Client: The target is a helix-turn-helix transcriptional regulator from Bacteroidota.

Target sequence: MKPPFLRRLLYFRRTLTRRLSQNGLTFRDLVKRIQEEVSKDLLKNSARSVAEIAFETGFSEQSAFSRAFKNWTNQSPLEFRKIR

Starting nanobody, numbered sequentially along the chain: QVQLQESGGGLVQAGGSLRLSCAASGSSIRLYLVGWYRQAPGKQREFVAISFGDEAEYAGSVKGRFTISRDNAKNTVYLQMNSLEPEDTAVYYCNVQLLNLEYWGQGTQVTVSA

The two are predicted to dock like this:
Amino acid sequence: MKPPFLRRLLYFRRTLTRRLSQNGLTFRDLVKRIQEEVSKDLLKNSARSVAEIAFETGFSEQSAFSRAFKNWTNQSPLEFRKIR
Amino acid sequence: QVQLQESGGGLVQAGGSLRLSCAASGSSIRLYLVGWYRQAPGKQREFVAISFGDEAEYAGSVKGRFTISRDNAKNTVYLQMNSLEPEDTAVYYCNVQLLNLEYWGQGTQVTVSA
């Protein structure tokens, strides 16, 4: 049985974690940086709702996404979208 | 939202080569996990190759013959297929994934004759 596509990400997780640890970073740190960058792009360059962006970036609830985004940027998602 | 368009498929004799392209539009795919999958008639879609950053992973049946690469300036993913065998005959699909975002192309036919 071939593994699902998503399980291939776990293979890269171990390899990336090993490489990142040499610079004091974890795979979770990398994922958070990606989540932040994707969230900013979707907020600025799409009409997607904050709830849609939360789901697409891996959050089960909009409130969790909004808290994380504020921690990353010191702005709520809606504040970030408006300032541009 | 990313749209993917594969090209470069066709008919080739065994032992030959083809280069598939997957042009992405809508958003940059630079940070995406990119990949190629294939489906032969009557079979399930199977993994061929994936890449993230400068890392790549291949199915055992294609390792050493196929190479995945990308050109971020052209927002395009490639699959170089060498030493093709009749068993490589399939529709090849481009896929990109990042977090919970996932997009598929419509596929390009590769046919390898004996």

Consultant: All structures and binding outcomes here are computed predictions, not measurements.

Client: In the binder, Ser27 has no steady contact, Leu33 rests on target Phe5 and Leu9, and Asp54 forms a salt bridge with target Arg19. Do S27R, L33P and D54S make it a weaker binder?

Consultant: Yes, it is predicted to be far weaker, with no reliable bound position. Proline may distort the strand carrying residue 33, and serine cannot keep the salt bridge, but the three effects cannot be separated.

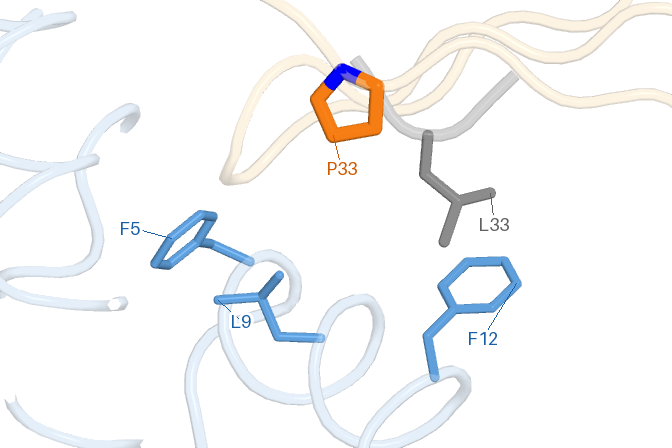
L33P near target Phe5, Leu9 and Phe12, with the old side chain gray, the new one orange and target residues blue. Each close-up shows one of several predicted models, with close polar atoms joined by dashes; the description keeps to bonds found in a majority of the models.

Client: Binder Asn100 hydrogen-bonds to the backbone of target Phe55 and lies against target Glu56, bonding backbone to backbone. Could N100T boost binding?

Consultant: No, it is expected to reduce binding, and the variant's placement is uncertain. Threonine is shorter and branched, so it may miss the backbone that asparagine's amide reaches.

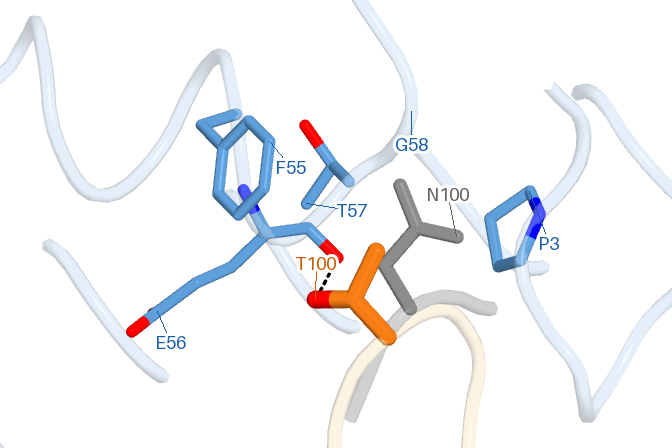
N100T beside target Phe55, Glu56 and Thr57.

Client: Binder Glu55 touches target Phe12 and Thr15 and pairs with Arg19. Binder Ala56 grazes target Phe12, and binder Gln97 meets target Phe5. Might the E55D, A56T, Q97K variant bind more poorly?

Consultant: Yes, poorer binding is expected, and no clear pose emerges. Aspartate offers less carbon for packing, and lysine may be repelled by nearby target Arg8, though neither swap is isolated.

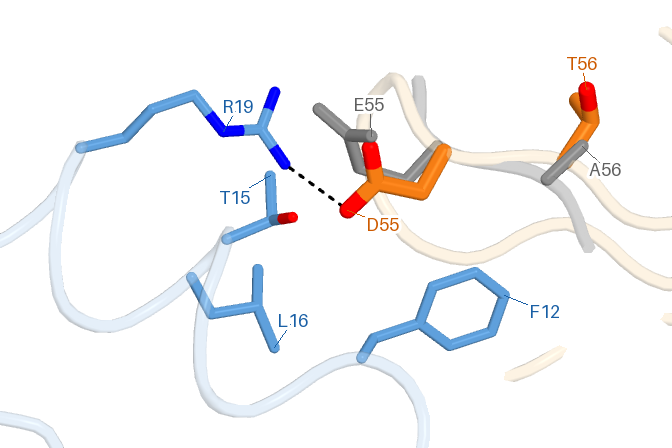
E55D and A56T near target Phe12, Thr15, Leu16 and Arg19.

Client: Binder Gln97 has that contact with target Phe5, while binder Glu102 has no steady partner. Would Q97T with E102R make the binder better?

Consultant: Probably not; it looks worse and has no dependable pose. Arginine may be unwelcome near target Lys2 and Arg8, or threonine may pack less well. The starting design remains the running best.

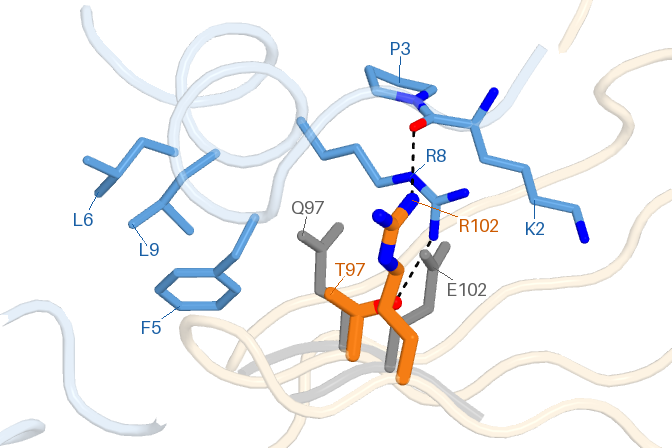
Q97T and E102R near target Lys2, Phe5 and Arg8.

Client: E55L and Q97L replace the glutamate paired with target Arg19 and the glutamine on target Phe5. Do they weaken the binder?

Consultant: No, it is predicted to be stronger and becomes the running best. Binder Leu55 gives up the salt bridge but covers target Phe12, Thr15 and Leu16, while binder Leu97 spans target Pro4, Phe5 and Arg8. The binder's framework Phe47 also gains contact with target Tyr11. Broader nonpolar packing probably explains the gain, which belongs to the pair.

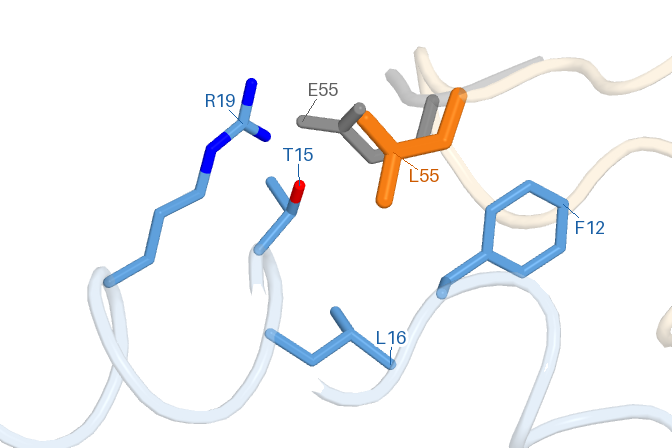
E55L among target Phe12, Thr15, Leu16 and Arg19.

Client: Binder Leu99 now sits among target Phe5, Ile34, Gln35, Val38 and Thr57. Binder Glu102 pairs with target Arg8, and binder Tyr103 brushes target Arg48. Could L99T, E102R and Y103F boost binding?

Consultant: No, predicted binding falls sharply, with no trustworthy pose. Threonine probably underfills the leucine's pocket, and arginine would turn attraction to target Arg8 into repulsion. Either could dominate.

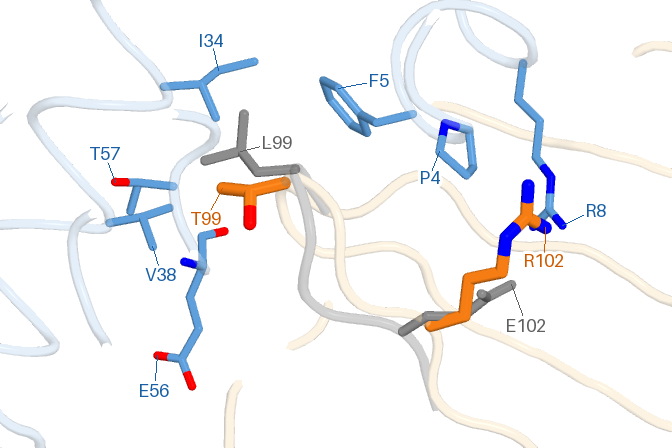
L99T and E102R laid onto the earlier design's pose, near target Phe5, Arg8, Ile34 and Val38.

Client: Binder Gly53, in CDR2, makes no steady contact. Might the G53R variant bind more poorly?

Consultant: No; it is expected to bind better and becomes the running best. Binder Arg53 forms a salt bridge with target Glu37, taking over from binder Arg30. Binder Phe52 shifts from target Leu16 to Ile34, and binder Tyr37 replaces Asn95 in hydrogen-bonding to target Arg8. The new charge pair plausibly anchors CDR2 to that acidic spot on the helix.

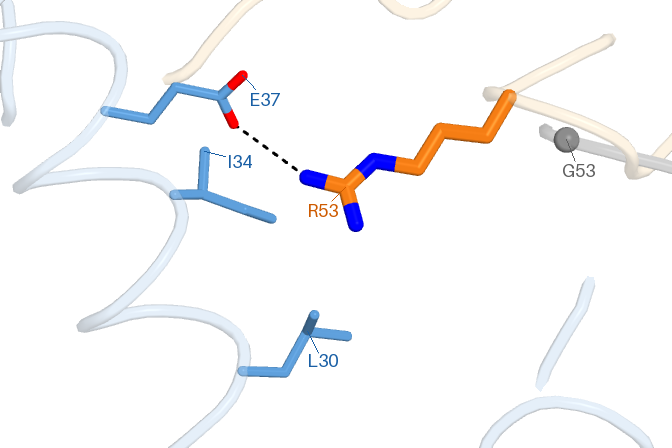
G53R near target Leu30, Ile34 and Glu37.

Client: R53G and L55E reverse the swaps facing target Glu37 and the Phe12 patch, and L101G removes a side chain resting on target Glu56. Would they make the binder better?

Consultant: Probably not; it looks far worse, and its position is unresolved. Three contact points change together, and glycine may also loosen CDR3.

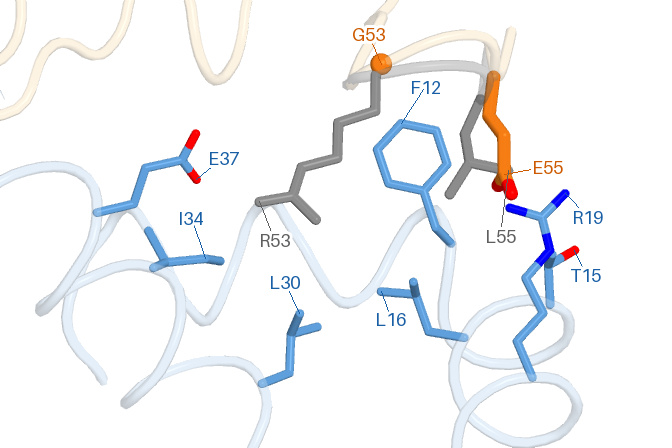
L55E and R53G laid onto the earlier design's pose, near target Phe12, Leu16, Arg19 and Glu37.

Client: Binder Asn95 grazes target Arg8, binder Leu98 touches target Phe5 and Val38, and binder Leu99 fills its pocket. Do N95F, L98M and L99F weaken binding?

Consultant: Yes, the prediction is weaker. The first two positions keep their contacts, while binder Phe99 reaches target Val31 and Gly58 but leaves Val38. Binder Asn100 loses its backbone bond and packing with target Glu56, and binder Tyr37 its bond to target Arg8. The bulky ring may displace the loop, although it is not tested alone.

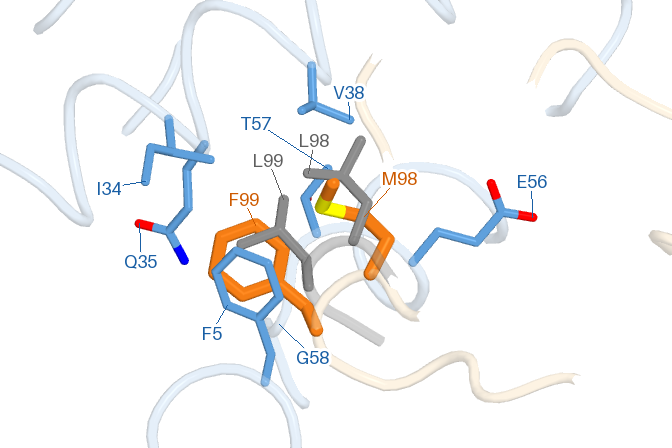
L99F and L98M near target Phe5, Ile34, Val38 and Thr57.

Client: Binder Arg53 pairs with target Glu37, and binder Leu97 covers target Pro4, Phe5 and Arg8. Could R53G and L97N, with L99F in the pocket, boost binding?

Consultant: No, a large drop is predicted. Binder Gly53 makes no steady contact, though binder Arg30 returns to target Glu37. Binder Asn97 keeps target Phe5 and hydrogen-bonds to Arg8 but loses Pro4, and binder Phe99 again misses target Val38. The new polar contacts apparently cannot offset the losses.

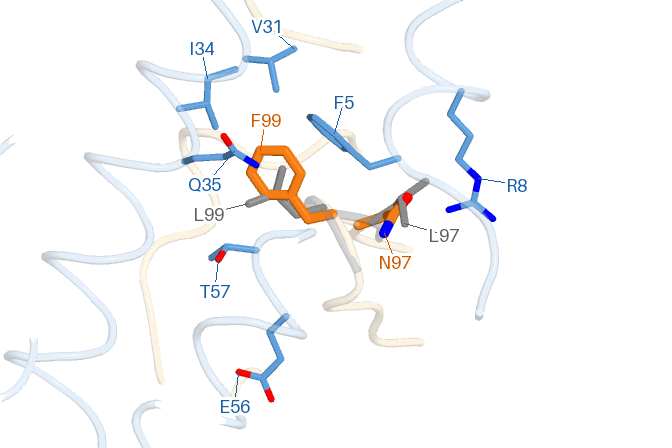
L99F and L97N near target Phe5, Arg8, Ile34 and Thr57.

Client: Might L97M alone, at that contact with target Pro4, Phe5 and Arg8, give poorer binding?

Consultant: No; predicted binding is similar, so the running best keeps leucine. Methionine touches the same three residues, suggesting that either nonpolar chain suits this patch.

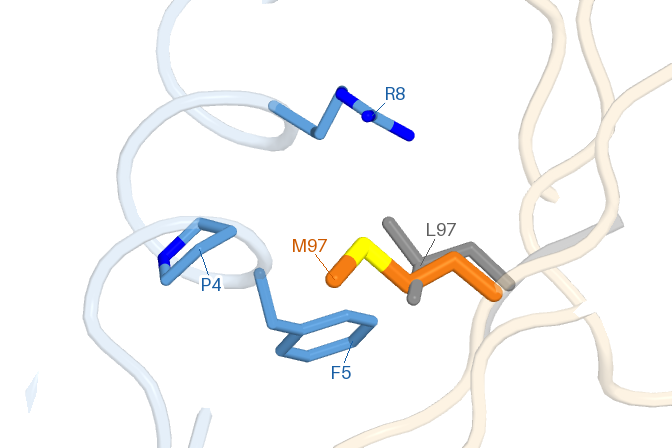
L97M against target Pro4, Phe5 and Arg8.

Client: Binder Leu33, in CDR1, currently touches target Phe5 and Arg8. Would L33I make the binder better?

Consultant: Probably not; it looks about unchanged and is not kept. Isoleucine adds target Leu9, and binder Asn95 regains its hydrogen bond to target Arg8, but these extra contacts bring no evident benefit.

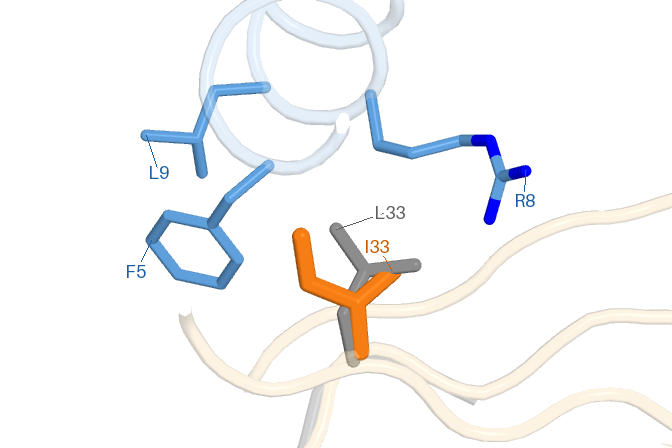
L33I beside target Phe5, Arg8 and Leu9.

Client: Does R53N, replacing the arginine paired with target Glu37, make this a weaker binder?

Consultant: Yes, weaker in the predictions. Asparagine finds no steady partner, binder Arg30 takes over target Glu37, and binder Phe52 slips from target Ile34 back to Leu16. This single swap suggests that position 53 needs arginine's reach and charge.

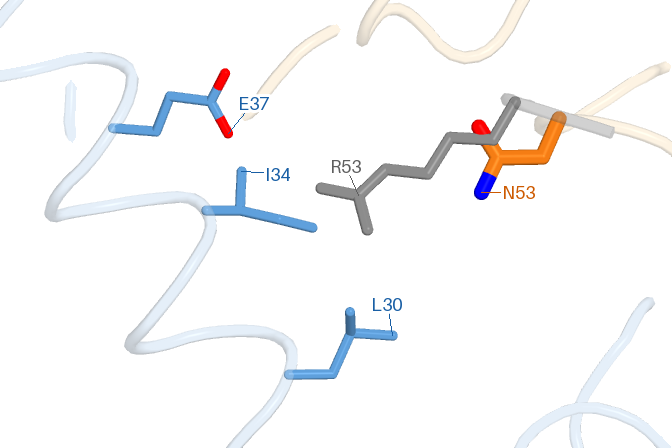
R53N near target Leu30, Ile34 and Glu37.

Client: Binder Leu55, Leu97 and Leu101 lie on the target's Phe12 patch, Phe5 patch and Glu56, respectively. Could L55D, L97E and L101R boost binding?

Consultant: No, modelled binding is much weaker, with no settled pose. Each new charge has an opposite one nearby on the target, but that seemingly cannot replace the packing of three leucines.

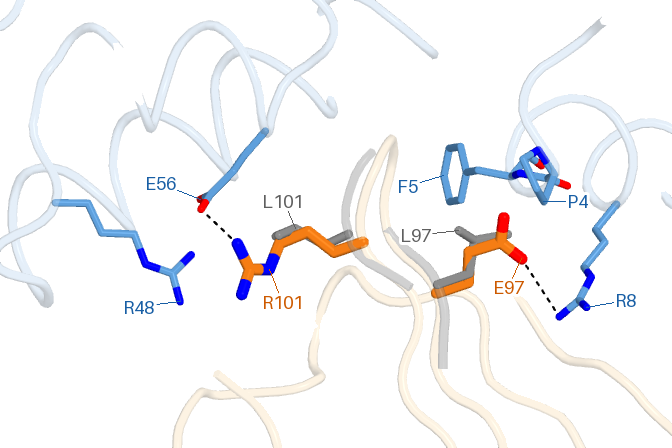
L97E and L101R near target Phe5, Arg8, Arg48 and Glu56.

Client: Binder Ser51 only skims target Phe12. Might the S51P variant bind more poorly?

Consultant: Yes, far poorer binding is expected, without a convincing pose. So light a contact does not explain it. Proline removes a backbone hydrogen-bond donor and may deform the strand that positions binder Ile50 and Phe52.

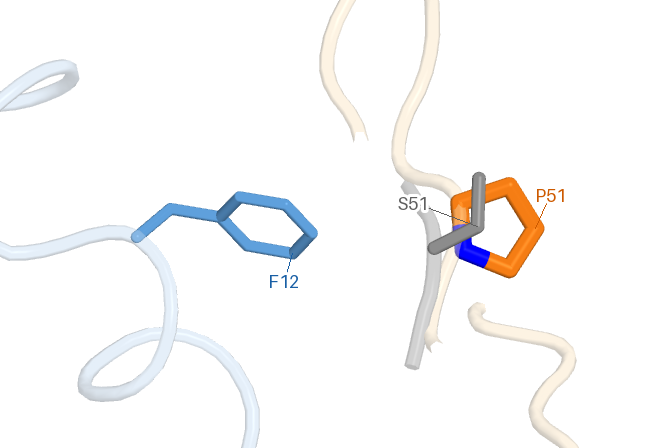
S51P beside target Phe12.

Client: Binder Leu33 and Leu97 both touch target Phe5 and Arg8, and binder Ala56 grazes target Phe12. Would L33I, A56T and L97M together make the binder better?

Consultant: Probably, yes, and this becomes the running best. Binder Ile33 adds target Leu9, binder Met97 keeps leucine's contacts, and binder Asn95 bonds to target Arg8. Binder Thr56 still hardly meets the target. Two of these swaps look neutral alone and A56T is not isolated, so the contacts leave the gain unexplained.

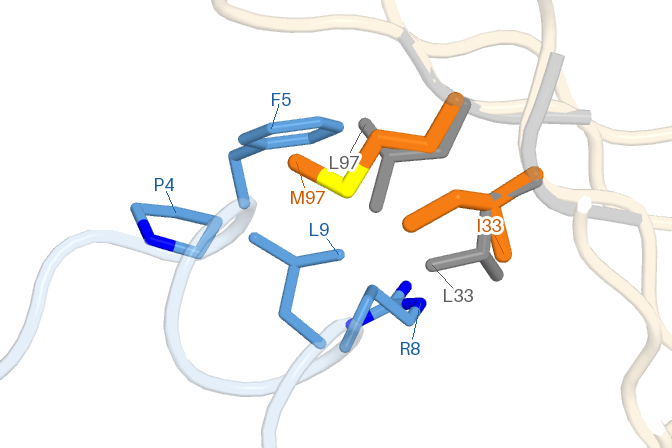
L97M and L33I near target Pro4, Phe5, Arg8 and Leu9.

Client: Binder Arg53 still pairs with target Glu37, and binder Leu99 still reaches target Val38 in its pocket. Do R53L and L99F weaken binding?

Consultant: Yes, it is predicted to weaken. Binder Leu53 has no steady contact, and binder Phe99 loses target Val38. Binder Arg30 moves from target Asp41 to Glu37, binder Leu31 also leaves target Asp41, and binder Asn100 loses its backbone bond to target Glu56. Lost charge and added bulk may both contribute.

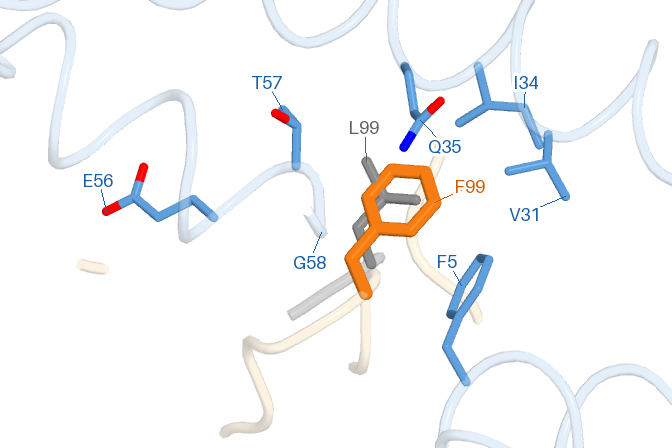
L99F among target Phe5, Ile34, Gln35 and Thr57.

Client: Binder Leu55 covers target Phe12, Thr15 and Leu16, and binder Met97 covers target Pro4, Phe5 and Arg8. Could L55D with M97L boost binding?

Consultant: No, it is expected to reduce binding greatly. Binder Asp55 keeps target Phe12 but loses Thr15 and Leu16, and it pairs with target Arg19 at binder Asp54's expense. Binder Leu97 keeps the same contacts and performs like methionine in the earlier comparison, so L55D is the likelier cause.

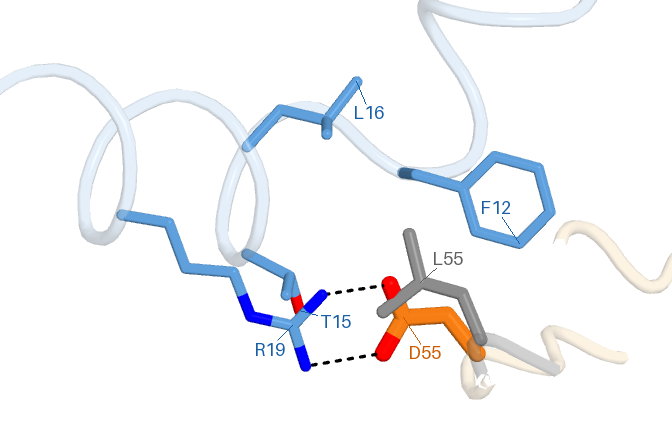
L55D near target Phe12, Thr15, Leu16 and Arg19.

Client: Which design is best overall?

Consultant: The one carrying L33I, G53R, E55L, A56T and Q97M. It is predicted to bind far better than the start, with a confidently modelled interface.

Final sequence: QVQLQESGGGLVQAGGSLRLSCAASGSSIRLYIVGWYRQAPGKQREFVAISFRDLTEYAGSVKGRFTISRDNAKNTVYLQMNSLEPEDTAVYYCNVMLLNLEYWGQGTQVTVSA

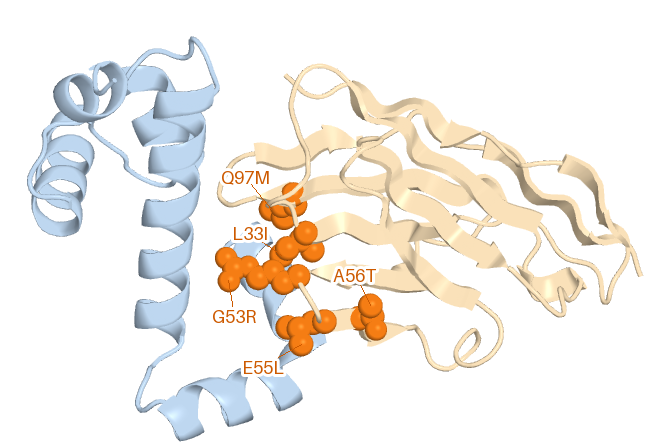
The final complex, with the target pale blue, the binder pale orange and side chains that differ from the start as orange spheres.

Client: What does this target want from a binder?

Consultant: The predictions favor nonpolar packing along its helices. That means leucine at binder position 55 against target Phe12, Thr15 and Leu16, alongside binder Ile50 and Phe52. Around target Phe5, they favor leucine or methionine at binder position 97 and leucine or isoleucine at 33, with binder Leu99 in the pocket by target Ile34 and Val38.

Among polar contacts, they favor binder Arg53 reaching target Glu37, and binder Asn100 holding the backbone of target Phe55 and Glu56. The best design also pairs binder Arg30, Asp54 and Glu102 with target Asp41, Arg19 and Arg8, respectively.

They disfavor proline at binder position 51, asparagine at 53 and threonine at 100. Judging only from combined swaps, they also argue against proline at 33, acids at 55, charged or small polar residues at 97, phenylalanine or threonine at 99, glycine or arginine at 101, and arginine at 102.